User: How can a small protein grip a site that combines a strand edge, greasy side chains and scattered charges? The target is the GIY-YIG domain of UvrABC system protein C from Mesoplasma florum, and the binder is a 71-residue minibinder.

Target: SKPGCYLYLNKDKHVIYVGKAKNLKKRVSSYFDRAQNLKTTRLVREIADLEYFVVSNEKESLLLEENLIKKYRPKYNV

Starting binder: QIIDYRVRPPRDADGDDVRLDVDAPAFSPGVYKFIRIFNNPKTGSLRAVVYRADGSRELVASEDEILAAFD

Structure prediction before any mutation:
């Protein structure tokens, strides 16, 4: 029910994707469901760790996403 | 010894990965909770460390507990 941002990291602890969600719990649950299926994309096969930043509202999540993308320049973000 | 959790988390006396002793990330403005999710290599089950802005930390060890940490 809380918004925020998430990081997918590879085995070397590099941030390879930054995402934002209006409902982090739903996004995490969706990831667990995909982990039960075969990994089908390069991104999903590369994920080793997950990190989640919980914020108070969607405005904060948008600002955080922008800062994380600028900071990490993750290879799977456009 | 400085432990780099990004390469290999430390283990407790039972051989489980323990991430409670890693430093919390610097909290960006607006972030009040940070959650790191990883697999327990001994059991194959999911583990997570919940970091709060007040410096408190909590290890959770089941999918239901991990999901509840996002409430």
């Amino acid at each position: 029910s809380k918004p925020g941002c998430y990081l997918y990291l590879n085995k070397d602890k590099h941030v390879i994707y930054v995402g934002k969600a209006k409902n982090l719990k739903k996004r995490v649950s969706s990831y667990f469901d995909r982990a039960q299926n075969l990994k089908t994309t390069r991104l999903v096969r590369e994920i080793a760790d997950l990190e989640y930043f919980v914020v108070s509202n969607e405005k904060e999540s948008l600002l955080l996403e922008e800062n994380l993308i600028k900071k990490y320049r993750p290879k799977y973000n456009v | 010894q400085i432990i780099d959790y990004r390469v290999r988390p430390p283990r407790d006396a039972d051989g489980d990965d323990v991430r409670l002793d890693v430093d919390a990330p610097a909290f960006s403005p607006g972030v009040y909770k940070f959650i790191r999710i990883f697999n327990n290599p001994k059991t194959g089950s999911l583990r997570a460390v919940v970091y709060r802005a007040d410096g408190s930390r909590e290890l959770v060890a089941s999918e239901d507990e991990i999901l509840a940490a996002f409430d």

Model: It has to pair backbone groups and cover hydrophobic surface without stranding a charge. Every structure and binding outcome here is a prediction from a modelled interface, not a measurement.

The binder's first strand hydrogen-bonds to the backbone of target L50, Y52 and V54. Its helix lies against target L24, K25, V28, S29 and F32. This binder is the initial working design, and each mutant is compared with the working design of the moment.

User: Is E63A, L67R, F70L and D71Q an affinity-enhancing, affinity-reducing or affinity-neutral combination?

Model: Strongly affinity-reducing, by prediction. Originally, binder E63 touches target F32, L67 and F70 cover the patch around target V28, and D71 forms a salt bridge with target K25. The mutant has no reliable docked structure, so the blame cannot be divided.

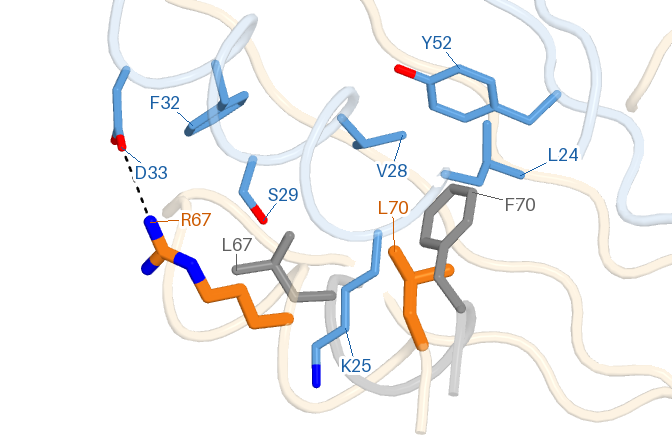
F70L and L67R near target K25, V28, F32 and Y52, with old side chains gray, new ones orange and target residues blue. Dashes in these pictures mark polar contacts in a single prediction; the discussion ignores those that don't recur across predictions.

User: Would the I37L and F70T mutant bind more weakly or more strongly?

Model: Much more weakly, the prediction says, with no dependable pose. Binder I37 and F70 both rest on target Y52 in the working design, one from the strand and one from the helix. Small, polar threonine probably cannot replace the ring, though leucine's different branching may also matter.

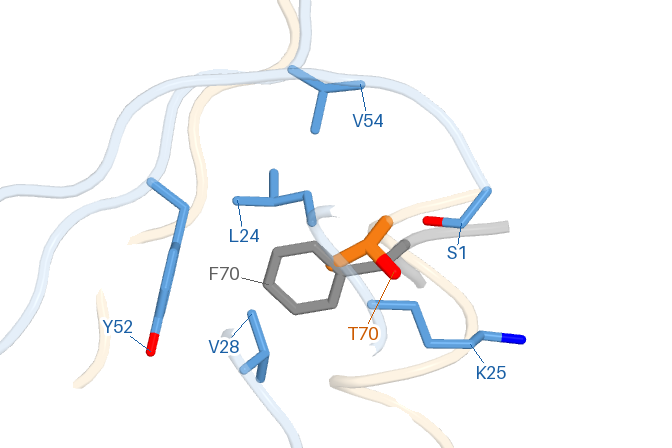
F70T beside target L24, K25, V28 and Y52.

User: Is binding gained or reduced with L46V and L67E?

Model: Predicted binding is reduced, and the pose shifts. Binder V46, on the second strand, keeps the contact with target F32. Binder E67 hydrogen-bonds to target S29 but gives up leucine's packing against K25 and V28. The polar bond seems a poor exchange for hydrophobic coverage.

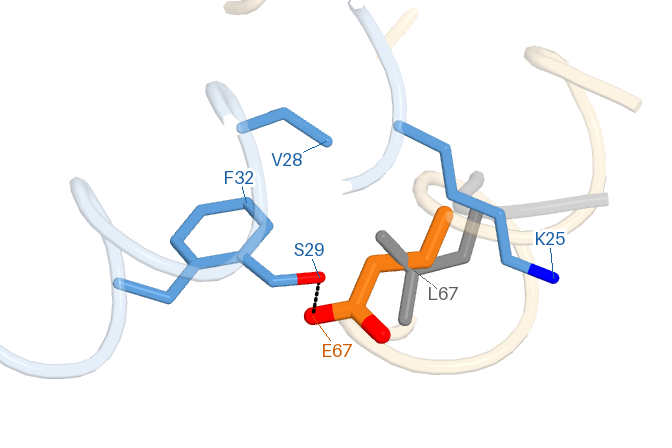
L67E beside target K25, V28, S29 and F32.

User: Does V31E with I37A improve binding, or is it a liability?

Model: It is a large predicted liability. Binder V31, in a loop, normally sits against target F53, V55 and L64, while I37 covers target L50 and Y52. No convincing complex emerges, plausibly because one greasy patch receives a charge and the other loses its cover.

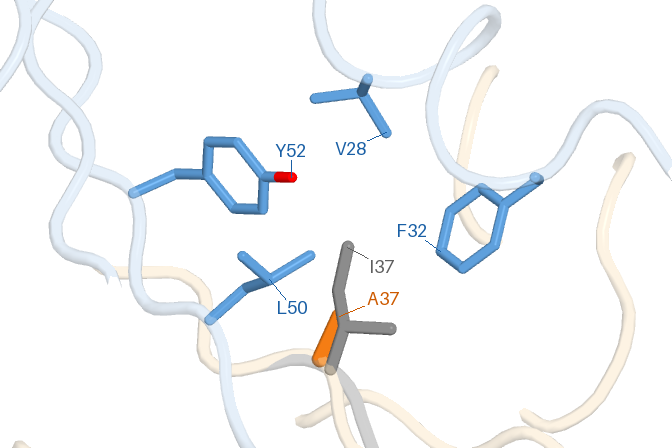
I37A beside target V28, F32, L50 and Y52.

User: What would you expect I35L and E63Y to do to binding?

Model: I expect them to weaken it greatly. Binder I35 pairs with the backbone of target Y52, and E63 touches target F32, but the mutant cannot be placed reliably. Leucine favors strands less than beta-branched isoleucine does, which is one possible cause; tyrosine's bulk is another.

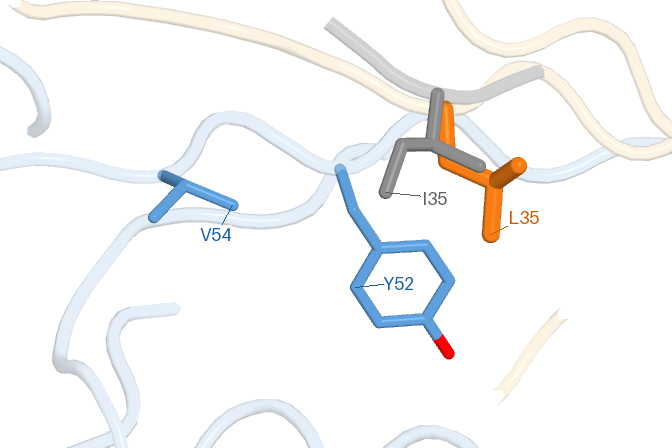
I35L beside target Y52 and V54.

User: How would you categorise V7Y, V31L, I37Y and L67D?

Model: As sharply affinity-reducing in the model, with no trustworthy pose. Binder loop residue V7 has no consistent target contact, whereas V31, I37 and L67 all meet hydrophobic surface. Aspartate near target V28 and a large ring near target Y52 are both plausible problems.

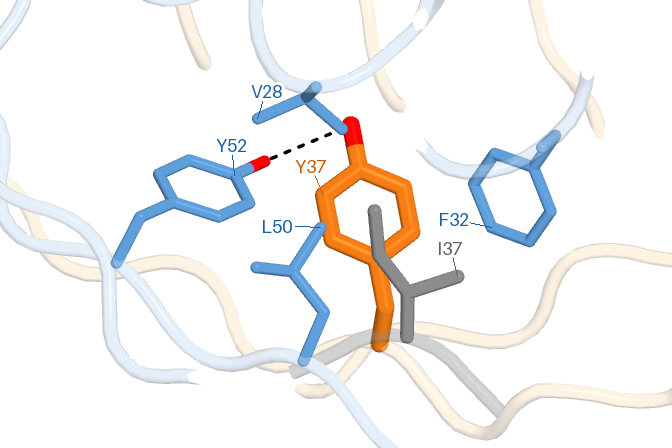
I37Y beside target V28, F32, L50 and Y52.

User: Would K33F alone bind more weakly or more strongly?

Model: More weakly, by prediction, so the starting binder remains the working design. Like lysine, phenylalanine on this strand packs against target V54 and pairs with its backbone. Binder F70 gains contact with V54, while D71 stops packing against target K25. These small rearrangements do not clearly explain the loss.

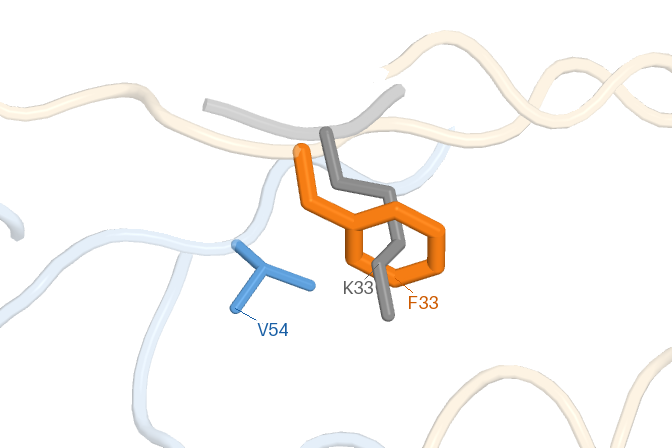
K33F beside target V54.

User: Is binding gained or reduced with Y32E and R36H?

Model: Gained, by a large predicted margin, and both strand replacements enter the working design. Binder E32 keeps the backbone bond to target V54, shifts its packing from V54 and V55 to V55 and S56, and adds a salt bridge to target K2. Binder H36 loses arginine's salt bridge to target E51 but still touches it, and hydrogen-bonds to target D49. Better polar pairing probably helps, though neither replacement is tested alone.

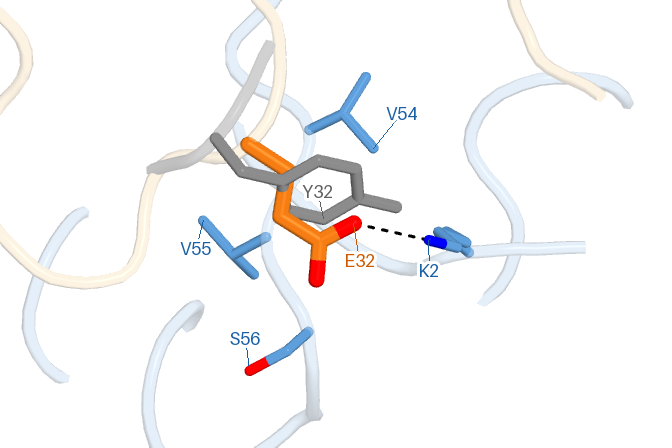
Y32E beside target K2, V54, V55 and S56.

User: Do V31P, E32R, E63A and F70L improve binding, or are they a liability?

Model: They are a severe predicted liability, leaving no credible pose. Arginine would put a positive charge where binder E32 pairs with target K2. The other replacements alter residues that touch target F53, F32 and the V28 patch, so several causes are possible.

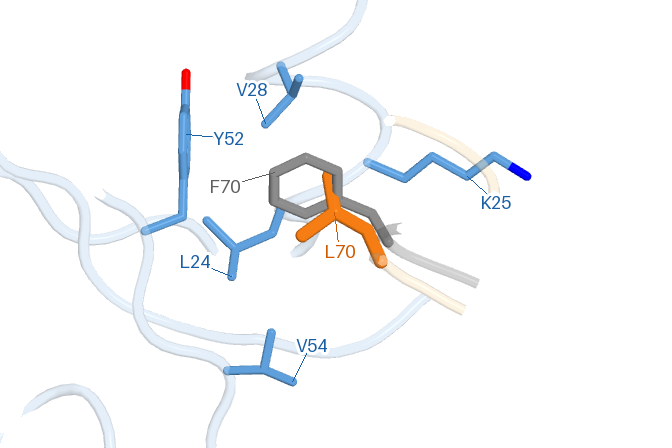
F70L beside target L24, K25, V28 and Y52.

User: What should Y5P do to binding, if anything?

Model: It is predicted to strengthen it, and it joins the working design. Binder Y5 has no lasting target contact, and proline only grazes target K71, so contacts hardly explain the gain. Proline may restrict this loop to a useful shape.

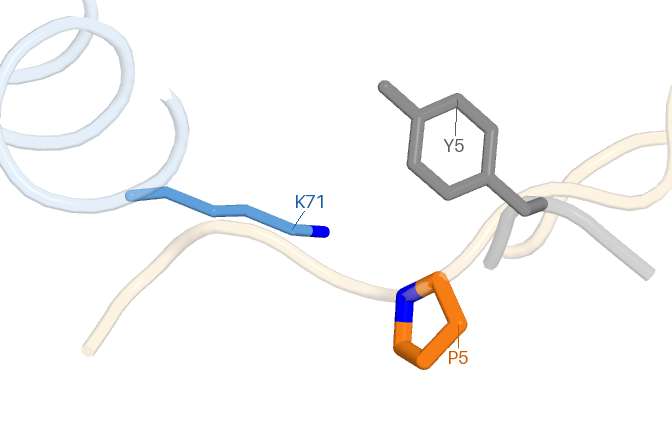
Y5P near target K71, with the old binder laid onto the new pose.

User: Which category fits R6I, R11E, P29Y and V31I?

Model: Roughly affinity-neutral in the model, so these loop replacements are not kept. Binder position 6 loses contact with target F53. Position 11 loses its salt bridge to target D49 and its hydrogen bond to A48, but escapes the like charge of target K13. Binder Y29 skims target E60 as proline does, and I31 reaches target L64 as well as F53. Gains and losses may cancel.

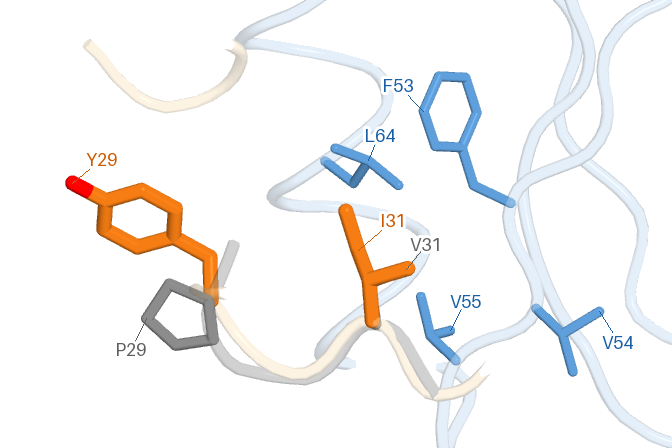
V31I and P29Y with target F53, V54, V55 and L64.

User: Would R11M with I35Y bind more weakly or more strongly?

Model: Far more weakly, according to the prediction, which finds no settled pose. The previous mutant tolerates losing binder R11's contacts, so suspicion falls on I35Y. As with I35L, a beta-branched residue disappears from the strand opposite target Y52.

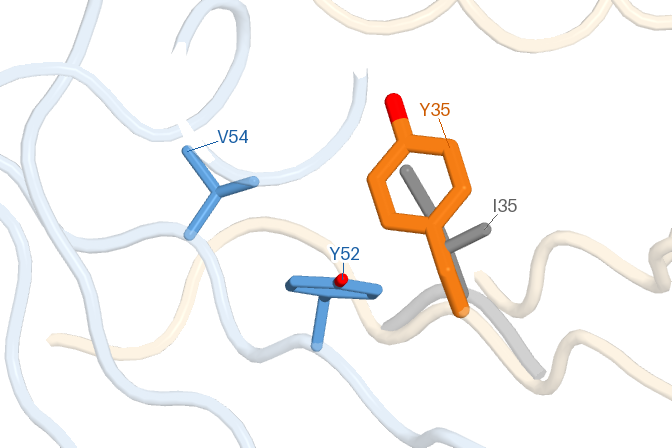
I35Y beside target Y52 and V54.

User: Is binding gained or reduced with A26E, S28R, F34I and E63L?

Model: Predicted binding is gained, and all four enter the working design. Binder loop residue R28 now rests on target L64, despite the nearby positive K71, while position 26 still has no steady contact. Binder I34 keeps the packing against target E51 and F53, and L63 offers target F32 a nonpolar partner.

Elsewhere, binder V31 reaches target L64 and H36 hydrogen-bonds to target E51, but binder E32 leaves target V55, and I66 and L67 leave target F32. Covering L64 or favoring the strand with isoleucine could help; no single replacement can be credited.

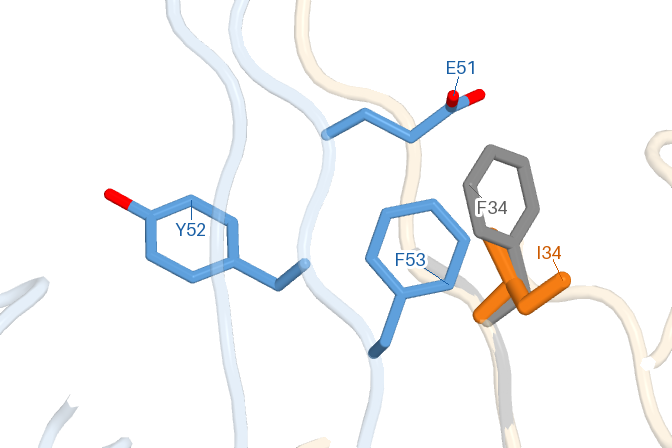
F34I beside target E51, Y52 and F53.

User: Are I3V, E32R, I34V and I37V an improvement or a liability?

Model: A liability, as modelled. Binder R32 keeps its backbone bond to target V54, but faces target K2 with a like charge in place of a salt bridge. That repulsion is the clearest suspect. The valines at binder 34 and 37 keep the same partners with less bulk, and position 3 makes no regular contact either way.

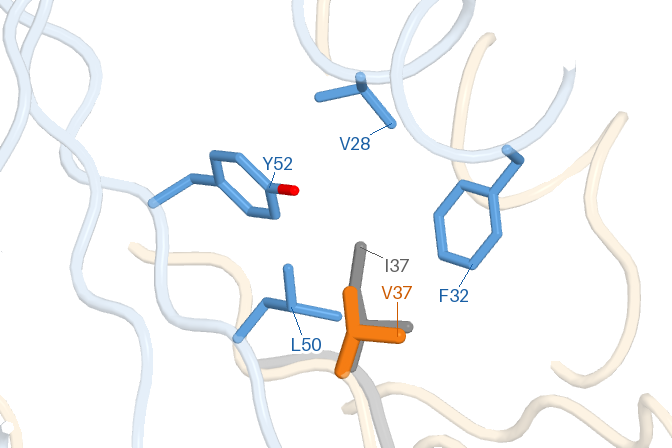
I37V beside target V28, F32, L50 and Y52.

User: What do you expect from P5S and F70I?

Model: I expect weaker binding. Binder P5 touches target A35 in the current working design, and serine loses that contact. Binder I70 keeps target L24 and K25 and picks up V54, but no longer reaches V28 or Y52. A looser loop and the missing ring could both contribute.

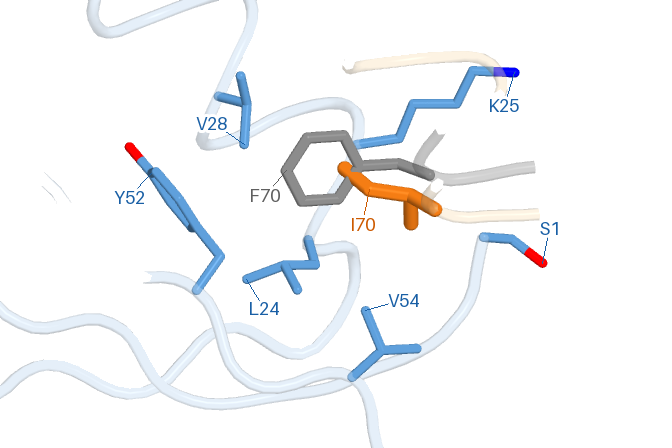
F70I beside target L24, K25, V28, Y52 and V54.

User: How would you categorise I2T, R28S, H36I and I37L?

Model: As affinity-reducing, by prediction. Binder loop position 2 lets go of target A48, D49 and L50, and S28 only brushes target L64. Binder I36 cannot make histidine's hydrogen bonds to target D49 and E51, and I34 also loses E51. Binder L37 keeps its partners and adds target F32, apparently too little to compensate.

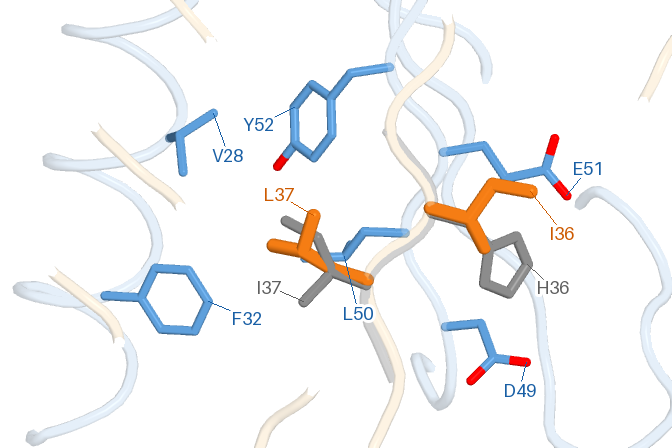
I37L and H36I near target F32, D49, L50, E51 and Y52.

User: Which design comes out best, and what does this target want?

Model: The best carries Y5P, A26E, S28R, Y32E, F34I, R36H and E63L. It is predicted to bind far better than the start, with a confidently modelled interface.

Final binder: QIIDPRVRPPRDADGDDVRLDVDAPEFRPGVEKIIHIFNNPKTGSLRAVVYRADGSRELVASLDEILAAFD

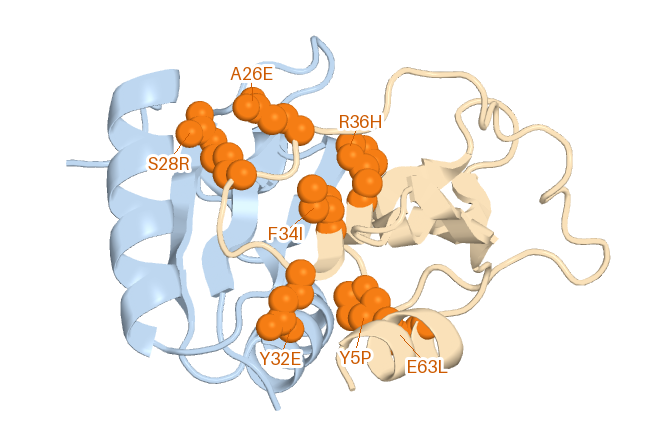
The final complex, with the target pale blue, the binder pale orange and side chains that differ from the start as orange spheres.

The predictions favor a binder strand, positions 32 to 37, paired with the backbone of target L50, Y52 and V54. They favor isoleucine at 35 and 37, accommodate it at 34, and prefer lysine to phenylalanine at 33. The favored polar partners are glutamate at binder 32 for target K2 and histidine at 36 for target D49 and E51.

Against the target's helix, they favor nonpolar cover from binder L46, L63, L67 and the F70 ring, with D71 pairing with target K25. In the binder's loops, they favor proline at 5 and valine or isoleucine at 31, while I2 and R28 extend the packing.

They argue against a charge at binder 67, arginine at 32, smaller side chains at 70, and reshaping I35 or I37. Only K33F and Y5P are tested alone, so the other preferences are inferences from combined replacements.